# Fitting a helical minibinder to a bacterial cyclodiphosphate synthase

A protein surface that mixes hydrocarbon with charge sets a binder two tasks. Nonpolar side chains must be covered by something of matching shape, while polar groups that lose their water need new partners. The site considered here, on bacterial 2-C-methyl-D-erythritol 2,4-cyclodiphosphate synthase, posed both problems, with acidic, basic and hydrophobic residues spread over helices and an intervening loop.

Target sequence: MFRVGFGQDSHRFSSDPDRKLMLGGVHVPNEAGLEGNSDGDVILHALCRALEQAISSGSFSRYADEMSRNGINDSREYVKVAKLHVEEAGYRVNNVGLSIEARRPKIEPLSEEIKSVVADLLGIATDTIGVNATTGEGMTPFGKGEGIQAFAIVSLEAAKPPRR

The starting design, a minibinder of 75 residues: GLTEEERRQIIRDIRRKALILEILIKGFIKDARDILNAGDEFVERRFRRLIRIYMGRIANLIQTIIELIEELINN

In silico complex, binder last:
């Protein structure tokens, strides 16, 4: 039994010089950080939304906001909650696609690190994770450098046979 | 009484809050250990801040978990 989930998130670049840029759990030095209640990791947020959608759940913002109010601002911890929900629903993550629209930074040099972090968080092999990026020819605010947009798609498989 | 779906939702909420509590407790323990390992003249100030950050959050989560469990038991 397969399920597919799709998630999207976007954030503006922050004017706060102390915000660090976190993308897919990777710290990107010498770049402006993203706005948000958490570390602003738009890739991991999209991933959480994809995982929740695949199990017919809309709960990401609720627990992310609760965790942030409790001082948990590392989006890798939000992915752990989403994975728990997937496992509770009786599924395991099969593969992941991540697609980013941004002018800066260039995503390709970060891709292997992003895959490694996501693979570790989800307990899957790095070769089941794909990453691509585009500036969209500068036609959108993201391609013009105002922020970053991320999409995630996941497939799930049943971890145990369905009850009869 | 609670419907079966309402019970399942409460159980999911308890599990999620328990995970959040675990993350907070691990963070508290790590920070406390780091303060002790630094062993500098600011130890008291660092512990006062640690208590301020963590104890209210931990206590509130425990209380919320207890209230959710009571809802299951009483319904």
């Amino acid at each position: 039994m397969f399920r597919v989930g799709f998630g999207q998130d976007s954030h503006r670049f922050s004017s706060d010089p102390d915000r660090k840029l976190m993308l897919g759990g990777v710290h990107v030095p010498n770049e402006a950080g993203l706005e948000g209640n958490s570390d602003g990791d738009v890739i991991l947020h999209a991933l959480c939304r994809a995982l929740e959608q695949a199990i017919s759940s809309g709960s990401f913002s609720r627990y992310a906001d609760e965790m942030s109010r409790n001082g948990i601002n590392d989006s890798r911890e939000y992915v752990k909650v989403a994975k728990l929900h997937v496992e509770e629903a009786g599924y395991r993550v099969n593969n992941v696609g991540l697609s980013i629209e941004a002018r800066r930074p260039k995503i390709e040099p970060l891709s292997e690190e992003i895959k490694s972090v996501v693979a570790d968080l989800l307990g899957i092999a790095t070769d089941t994770i794909g990453v691509n990026a585009t500036t969209g020819e500068g036609m959108t605010p993201f391609g013009k450098g105002e922020g970053i947009q991320a999409f995630a798609i996941v497939s799930l498989e049943a971890a145990k046979p369905p009850r009869r | 009484g609670l419907t079966e779906e309402e019970r399942r939702q409460i159980i999911r909420d308890i599990r999620r809050k328990a995970l959040i509590l675990e993350i907070l407790i691990k963070g508290f323990i790590k920070d406390a250990r780091d303060i002790l390992n630094a062993g500098d003249e600011f130890v008291e100030r660092r512990f006062r801040r640690l208590i301020r950050i963590y104890m209210g959050r931990i206590a509130n989560l425990i209380q919320t978990i207890i209230e959710l469990i009571e809802e299951l038991i009483n319904n």

Every structure and binding effect described here was predicted by computation, and none was measured. Each variant carried one substitution and was compared with the template, meaning the best design up to that point.

## Variant 1: I23L

Ile23, on the binder's first helix, lay against the target's Ile72 and Glu77. With its isomer leucine in that place, predicted binding appeared diminished, and the starting design remained the template.

The variant could not be placed reliably on the target, so its contacts were unknown. Leucine has the same volume as isoleucine but branches one carbon farther from the backbone, which suggested that shape mattered here as well as hydrophobicity.

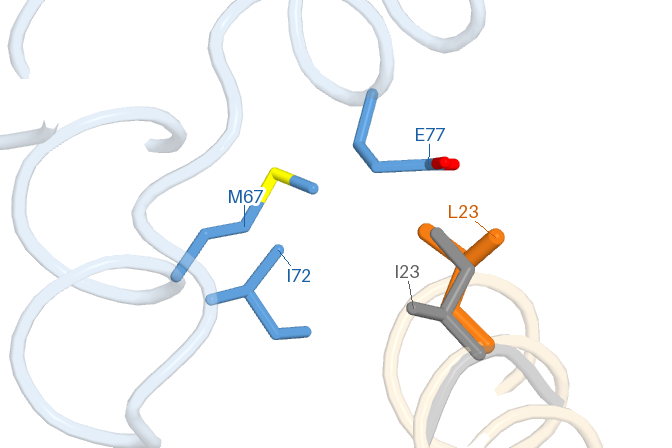
The I23L substitution, with the old side chain in gray, the new one in orange, and the target's Met67, Ile72 and Glu77 in blue. Only one of the repeated predictions is pictured each time, with dashes for its possible hydrogen bonds; the text goes by what most predictions agree on, which may be fewer bonds.

## Variant 2: R12Y

Arg12, earlier in the binder's first helix, only grazed the target's Glu88. When it became tyrosine, the computed grip on the target loosened, and the substitution was dropped.

No trustworthy bound structure emerged. Losing a positive charge near Glu88 may have contributed, but so marginal a contact did not clearly explain the result.

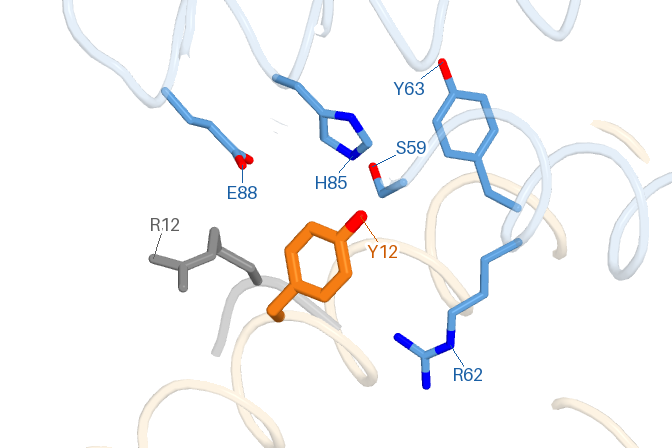
R12Y, shown with the target's Ser59, Arg62, Tyr63, His85 and Glu88.

## Variant 3: K17R

Lys17 of the binder's first helix formed a salt bridge with the target's Glu66, and arginine preserved its charge. The prediction marked this variant as probably a worse binder, so lysine stayed.

The modelled complex was too uncertain to show whether the bridge survived. Arginine ends in a broad, flat guanidinium group where lysine has a compact ammonium group, so the geometry of the charge may have counted.

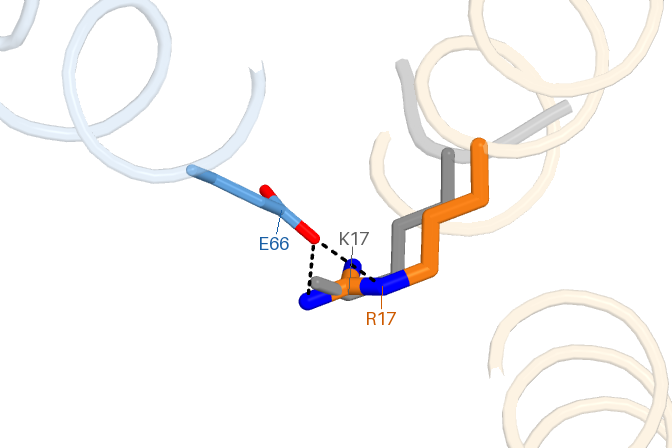
K17R beside the target's Glu66.

## Variant 4: L24W

Leu24, on the binder's first helix, rested on the target's Asn70 and Ile72, where a helix gives way to a loop. It was replaced by tryptophan. By the model's reckoning, this variant was a weaker binder than the template, which was kept.

The calculation gave no dependable arrangement of the two proteins. One plausible reading was that the large, rigid indole ring needed more room than this spot offered.

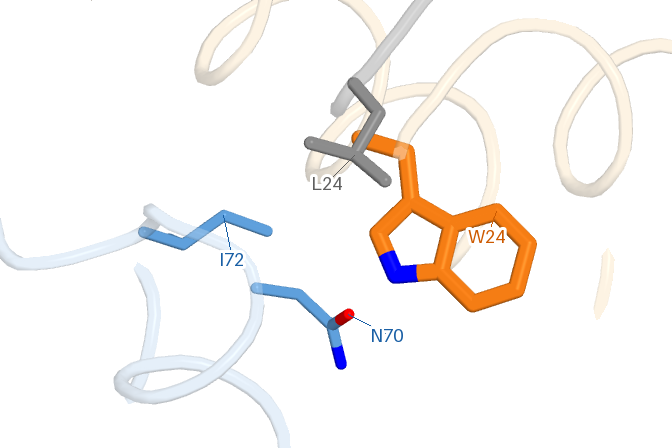
L24W with the target's Asn70 and Ile72.

## Variant 5: R57Y

Arg57 reached from the binder's second helix to lie against the target's Asn70 and hydrogen bond to its backbone. The change to tyrosine was predicted to destabilize binding and was not carried forward.

Tyrosine's contacts could not be assigned with confidence. Arginine carries hydrogen bond donors at the end of a flexible chain, well suited to finding a backbone carbonyl, and a stiff aromatic side chain probably could not reproduce that geometry.

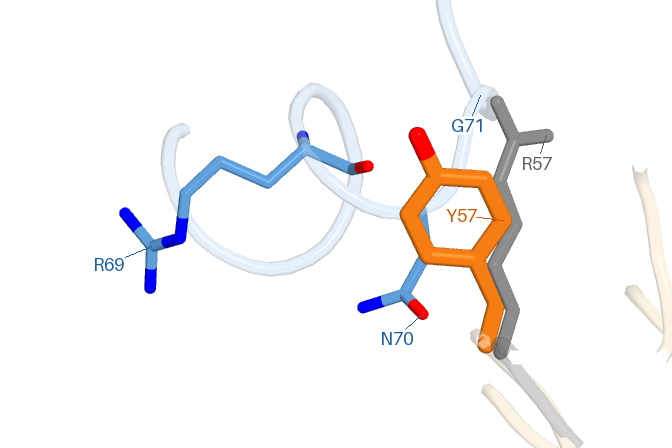
The R57Y variant laid onto the earlier design's pose, with the target's Arg69, Asn70 and Gly71.

## Variant 6: R15E

Arg15, on the binder's first helix, touched the target's Glu88 and formed a salt bridge with it. Glutamate reversed its charge. For R15E, the computed binding verdict was neutral, and the template did not change.

Glu15 made no lasting contact with the target. Elsewhere, the binder's Ile20 gained contact with the target's Asn70, while the binder's Arg16 lost contact with the target's Val81. The salt bridge thus seemed dispensable in this design, perhaps because exposed ion pairs compete with water and often yield little net energy.

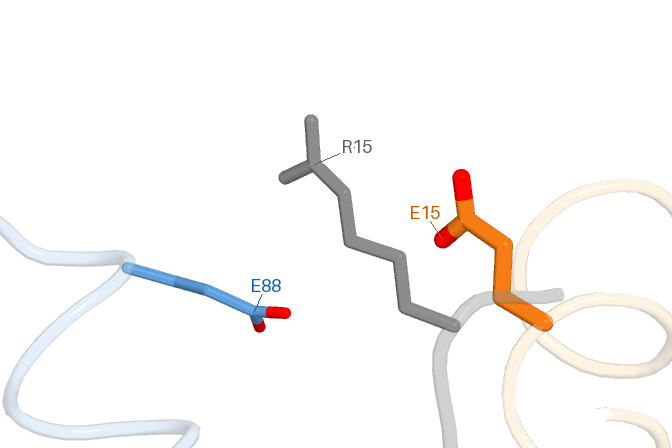
R15E and the target's Glu88.

## Variant 7: L24V

The binder's Leu24, in contact with the target's Asn70 and Ile72, was shortened to valine. In the presence of L24V, modelled binding appeared enhanced, and this variant became the template.

Val24 still met Ile72 but no longer touched Asn70. Together with the tryptophan result, this suggested a tight space in which a small hydrophobic group could cover Ile72 without crowding the polar Asn70.

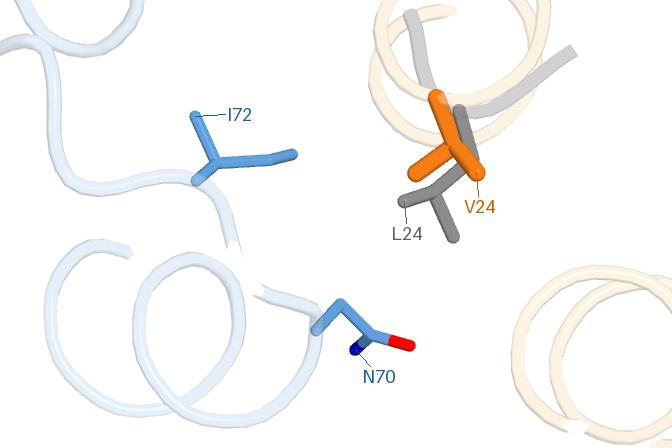
L24V with the target's Asn70 and Ile72.

## Variant 8: R15E

In the template carrying Val24, the binder's Arg15 lay against the target's Glu88 without a salt bridge. When glutamate replaced it, the predicted grip loosened, and arginine was retained.

No reliable complex was obtained. Repulsion between the two glutamates was possible, but the contacts did not explain why the same substitution had been neutral before. A result obtained in one sequence need not transfer even to a close relative.

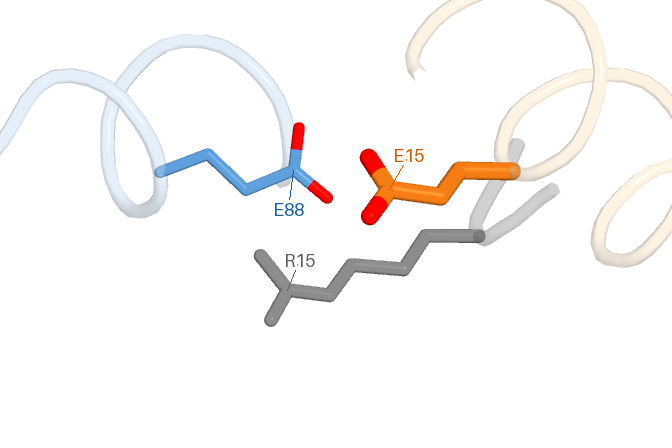
R15E shown against the target's Glu88.

## Variant 9: R57Y

The binder's Arg57 still touched the target's Asn70 and bonded to its backbone, and tyrosine was substituted in this template too. The calculation rated the variant as probably a much worse binder, and it was set aside.

Its placement on the target was again unresolved. A loss in both backgrounds strengthened the inference that arginine supplied an interaction that tyrosine could not.

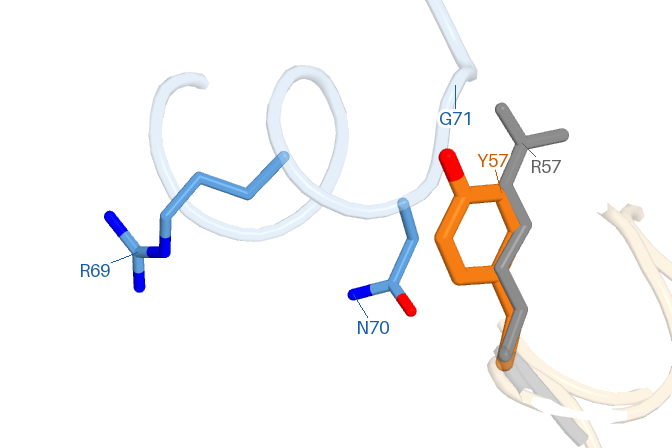
R57Y superimposed on the earlier design's pose, alongside the target's Arg69, Asn70 and Gly71.

## Variant 10: K17Y

The binder's Lys17, which now lay along the target's Glu66 as well as pairing with its charge, was changed to tyrosine. As modelled, this variant was a far weaker binder than the template, so Lys17 remained.

There was no credible bound structure to inspect, but neutral tyrosine cannot form a salt bridge. Since arginine had also fared worse, the position seemed to need both the charge and the slender shape of lysine.

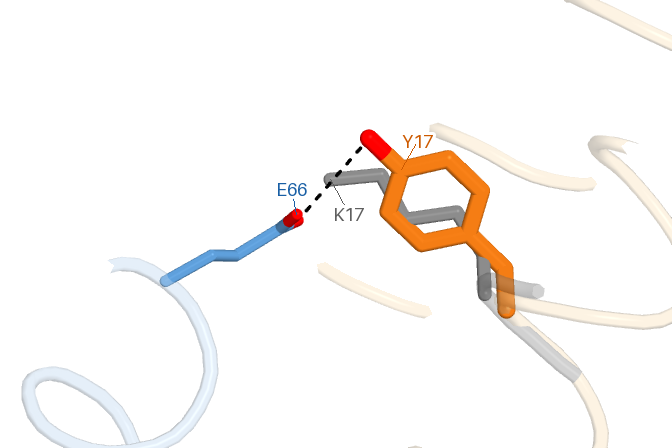
K17Y beside the target's Glu66.

## Variant 11: R16E

Arg16, on the binder's first helix, contacted the target's Tyr63 and Val81 and formed a salt bridge with its Glu66. The substitution reversed this charge. The computed verdict was strongly stabilizing for binding, and R16E joined L24V in the template.

Glu16 kept the contact with Val81, gave up Tyr63, and gained a salt bridge with the target's Arg62 and a hydrogen bond to its His85. These new partners apparently outweighed the cost of lying near the similarly charged Glu66. In the starting design, Arg16 had itself been close to the positive Arg62, a reminder that one salt bridge says little about how well a charge suits its whole neighborhood.

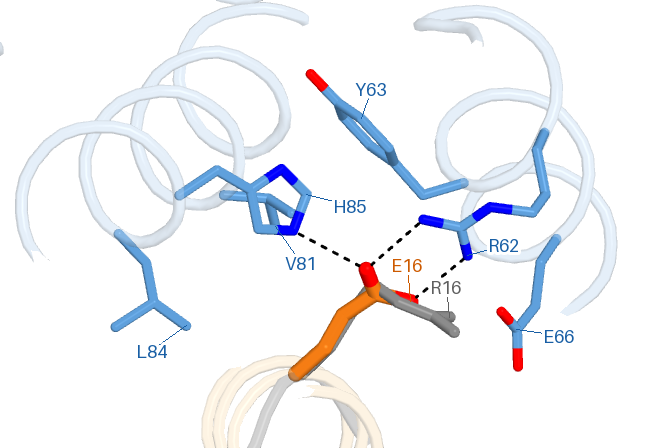
R16E among the target's Arg62, Tyr63, Glu66, Val81, Leu84 and His85.

## Variant 12: R57M

The binder's Arg57, still resting on the target's Asn70 and hydrogen bonded to its backbone, was exchanged for flexible, uncharged methionine. For R57M, the predicted effect on binding was highly unfavorable, and the template stood.

Met57 maintained contact with Asn70, but the hydrogen bond was gone. That bond, possibly helped by the positive charge, was therefore the likely source of arginine's value, consistent with both tyrosine variants.

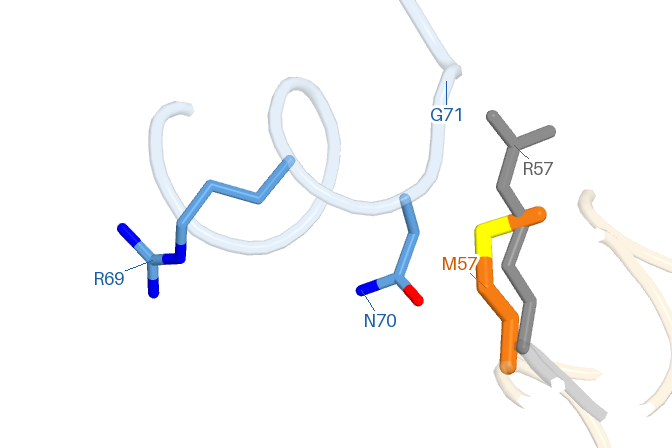
R57M with the target's Arg69, Asn70 and Gly71.

## Variant 13: G27K

Gly27, farther along the binder's first helix, had no persistent contact with the target. With lysine there, computed binding appeared enhanced, and G27K was added to the template.

Lys27 lay against the target's Ile72, and the binder's Ile23 gained contact with the target's Met67. No new salt bridge appeared, so lysine may have acted through its hydrocarbon stem. Replacing glycine, which forms helices poorly, may also have steadied the backbone.

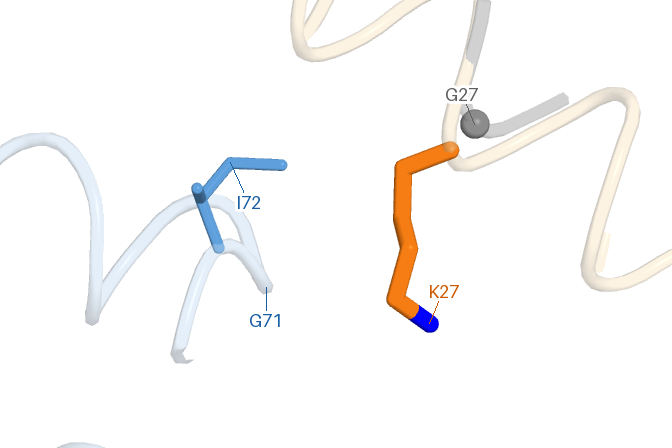
G27K with the target's Gly71 and Ile72.

## Variant 14: D40G

Asp40 sat in a loop of the binder and made no sustained contact with the target. On its replacement by glycine, the modelled grip neither tightened nor loosened, and aspartate was kept.

Gly40 did not engage the target either. The position was probably too far from the interface for its charge or flexibility to matter much.

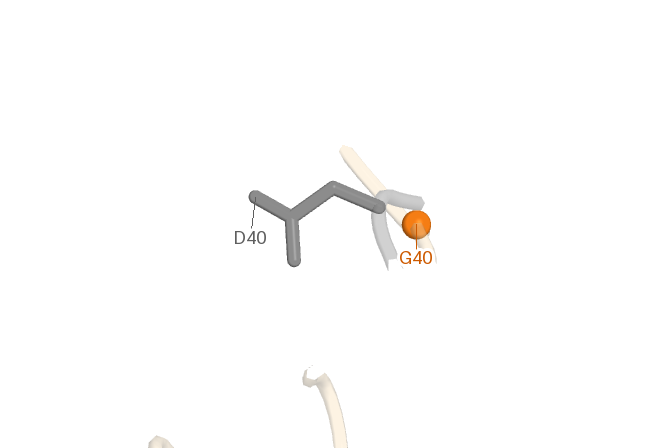
D40G, with no target residue near enough to be drawn.

## Variant 15: E16L

The binder's Glu16 bridged to the target's Arg62, hydrogen bonded to His85 and touched Val81, while lying near Glu66. Leucine offered similar bulk without the carboxylate. The prediction marked it as probably a far worse binder, and Glu16 stayed.

Leu16 retained only the contact with Val81, and the binder's Arg15 also lost contact with the target's Glu88. Leucine removed any repulsion from Glu66 yet fared poorly, which supported the view that glutamate's polar partnerships made it valuable.

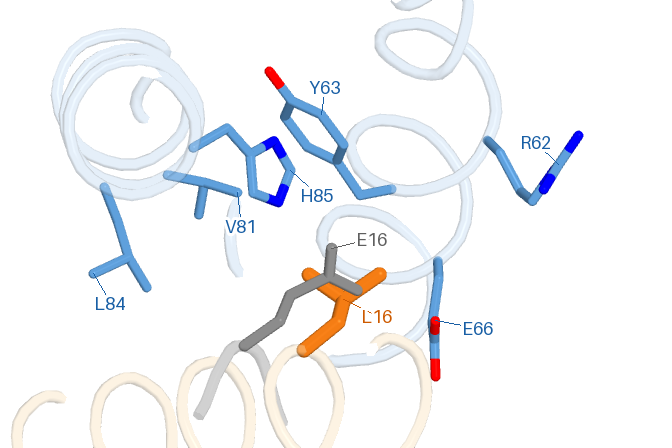
E16L among the target's Arg62, Tyr63, Glu66, Val81, Leu84 and His85.

## Variant 16: R15K

The binder's Arg15, resting against the target's Glu88, was changed to lysine. By the model's reckoning, this variant was about as good a binder as the template, which was left unchanged.

Lys15 kept the contact and added a salt bridge with Glu88. Gaining this bridge made little difference, as had losing it in the first R15E variant, so it probably contributed little.

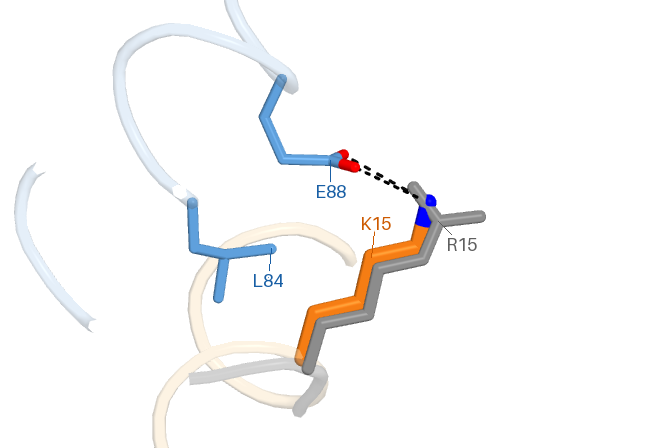
R15K with the target's Leu84 and Glu88.

## The final design

The best design overall combined L24V, R16E and G27K. It was predicted to bind far better than the starting design, and its interface was modelled with confidence.

Final sequence: GLTEEERRQIIRDIREKALILEIVIKKFIKDARDILNAGDEFVERRFRRLIRIYMGRIANLIQTIIELIEELINN

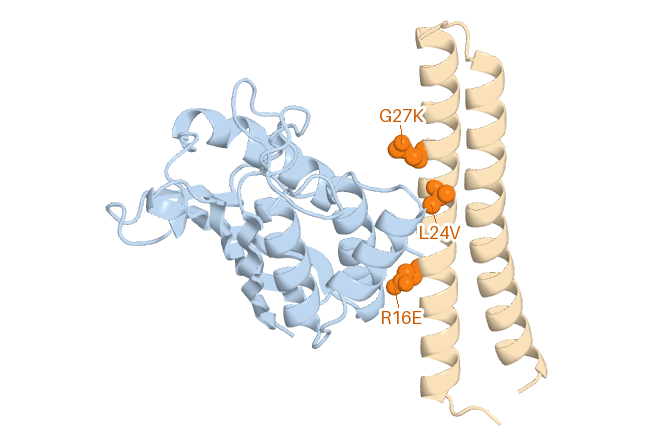
The whole final complex, with the target in pale blue, the binder in pale orange, and the side chains that differ from the start as orange spheres.

## What this target wanted from a binder

The predictions favored a helix that laid nonpolar side chains across the site. The binder's Leu19 covered the target's Val81 and Leu84, and its Ile20 met the target's Met67, although neither binder position was varied. Around the target's Ile72, the preferred binder residues were isoleucine over leucine at 23, compact valine over leucine or tryptophan at 24, and lysine over glycine at 27.

Around that patch, the calculations favored specific polar partners: glutamate at binder position 16 for the target's Arg62 and His85, lysine at 17 for its Glu66, and arginine at 57 for the backbone of its Asn70. Position 15 accepted arginine or lysine, and loop position 40 tolerated glycine.

The predictions argued most strongly against exchanging those polar partners for nonpolar or aromatic groups, namely leucine at 16, tyrosine at 17, and methionine or tyrosine at 57. They also disfavored arginine at 16 or 17 and tyrosine at 12, while glutamate at 15 was neutral at best.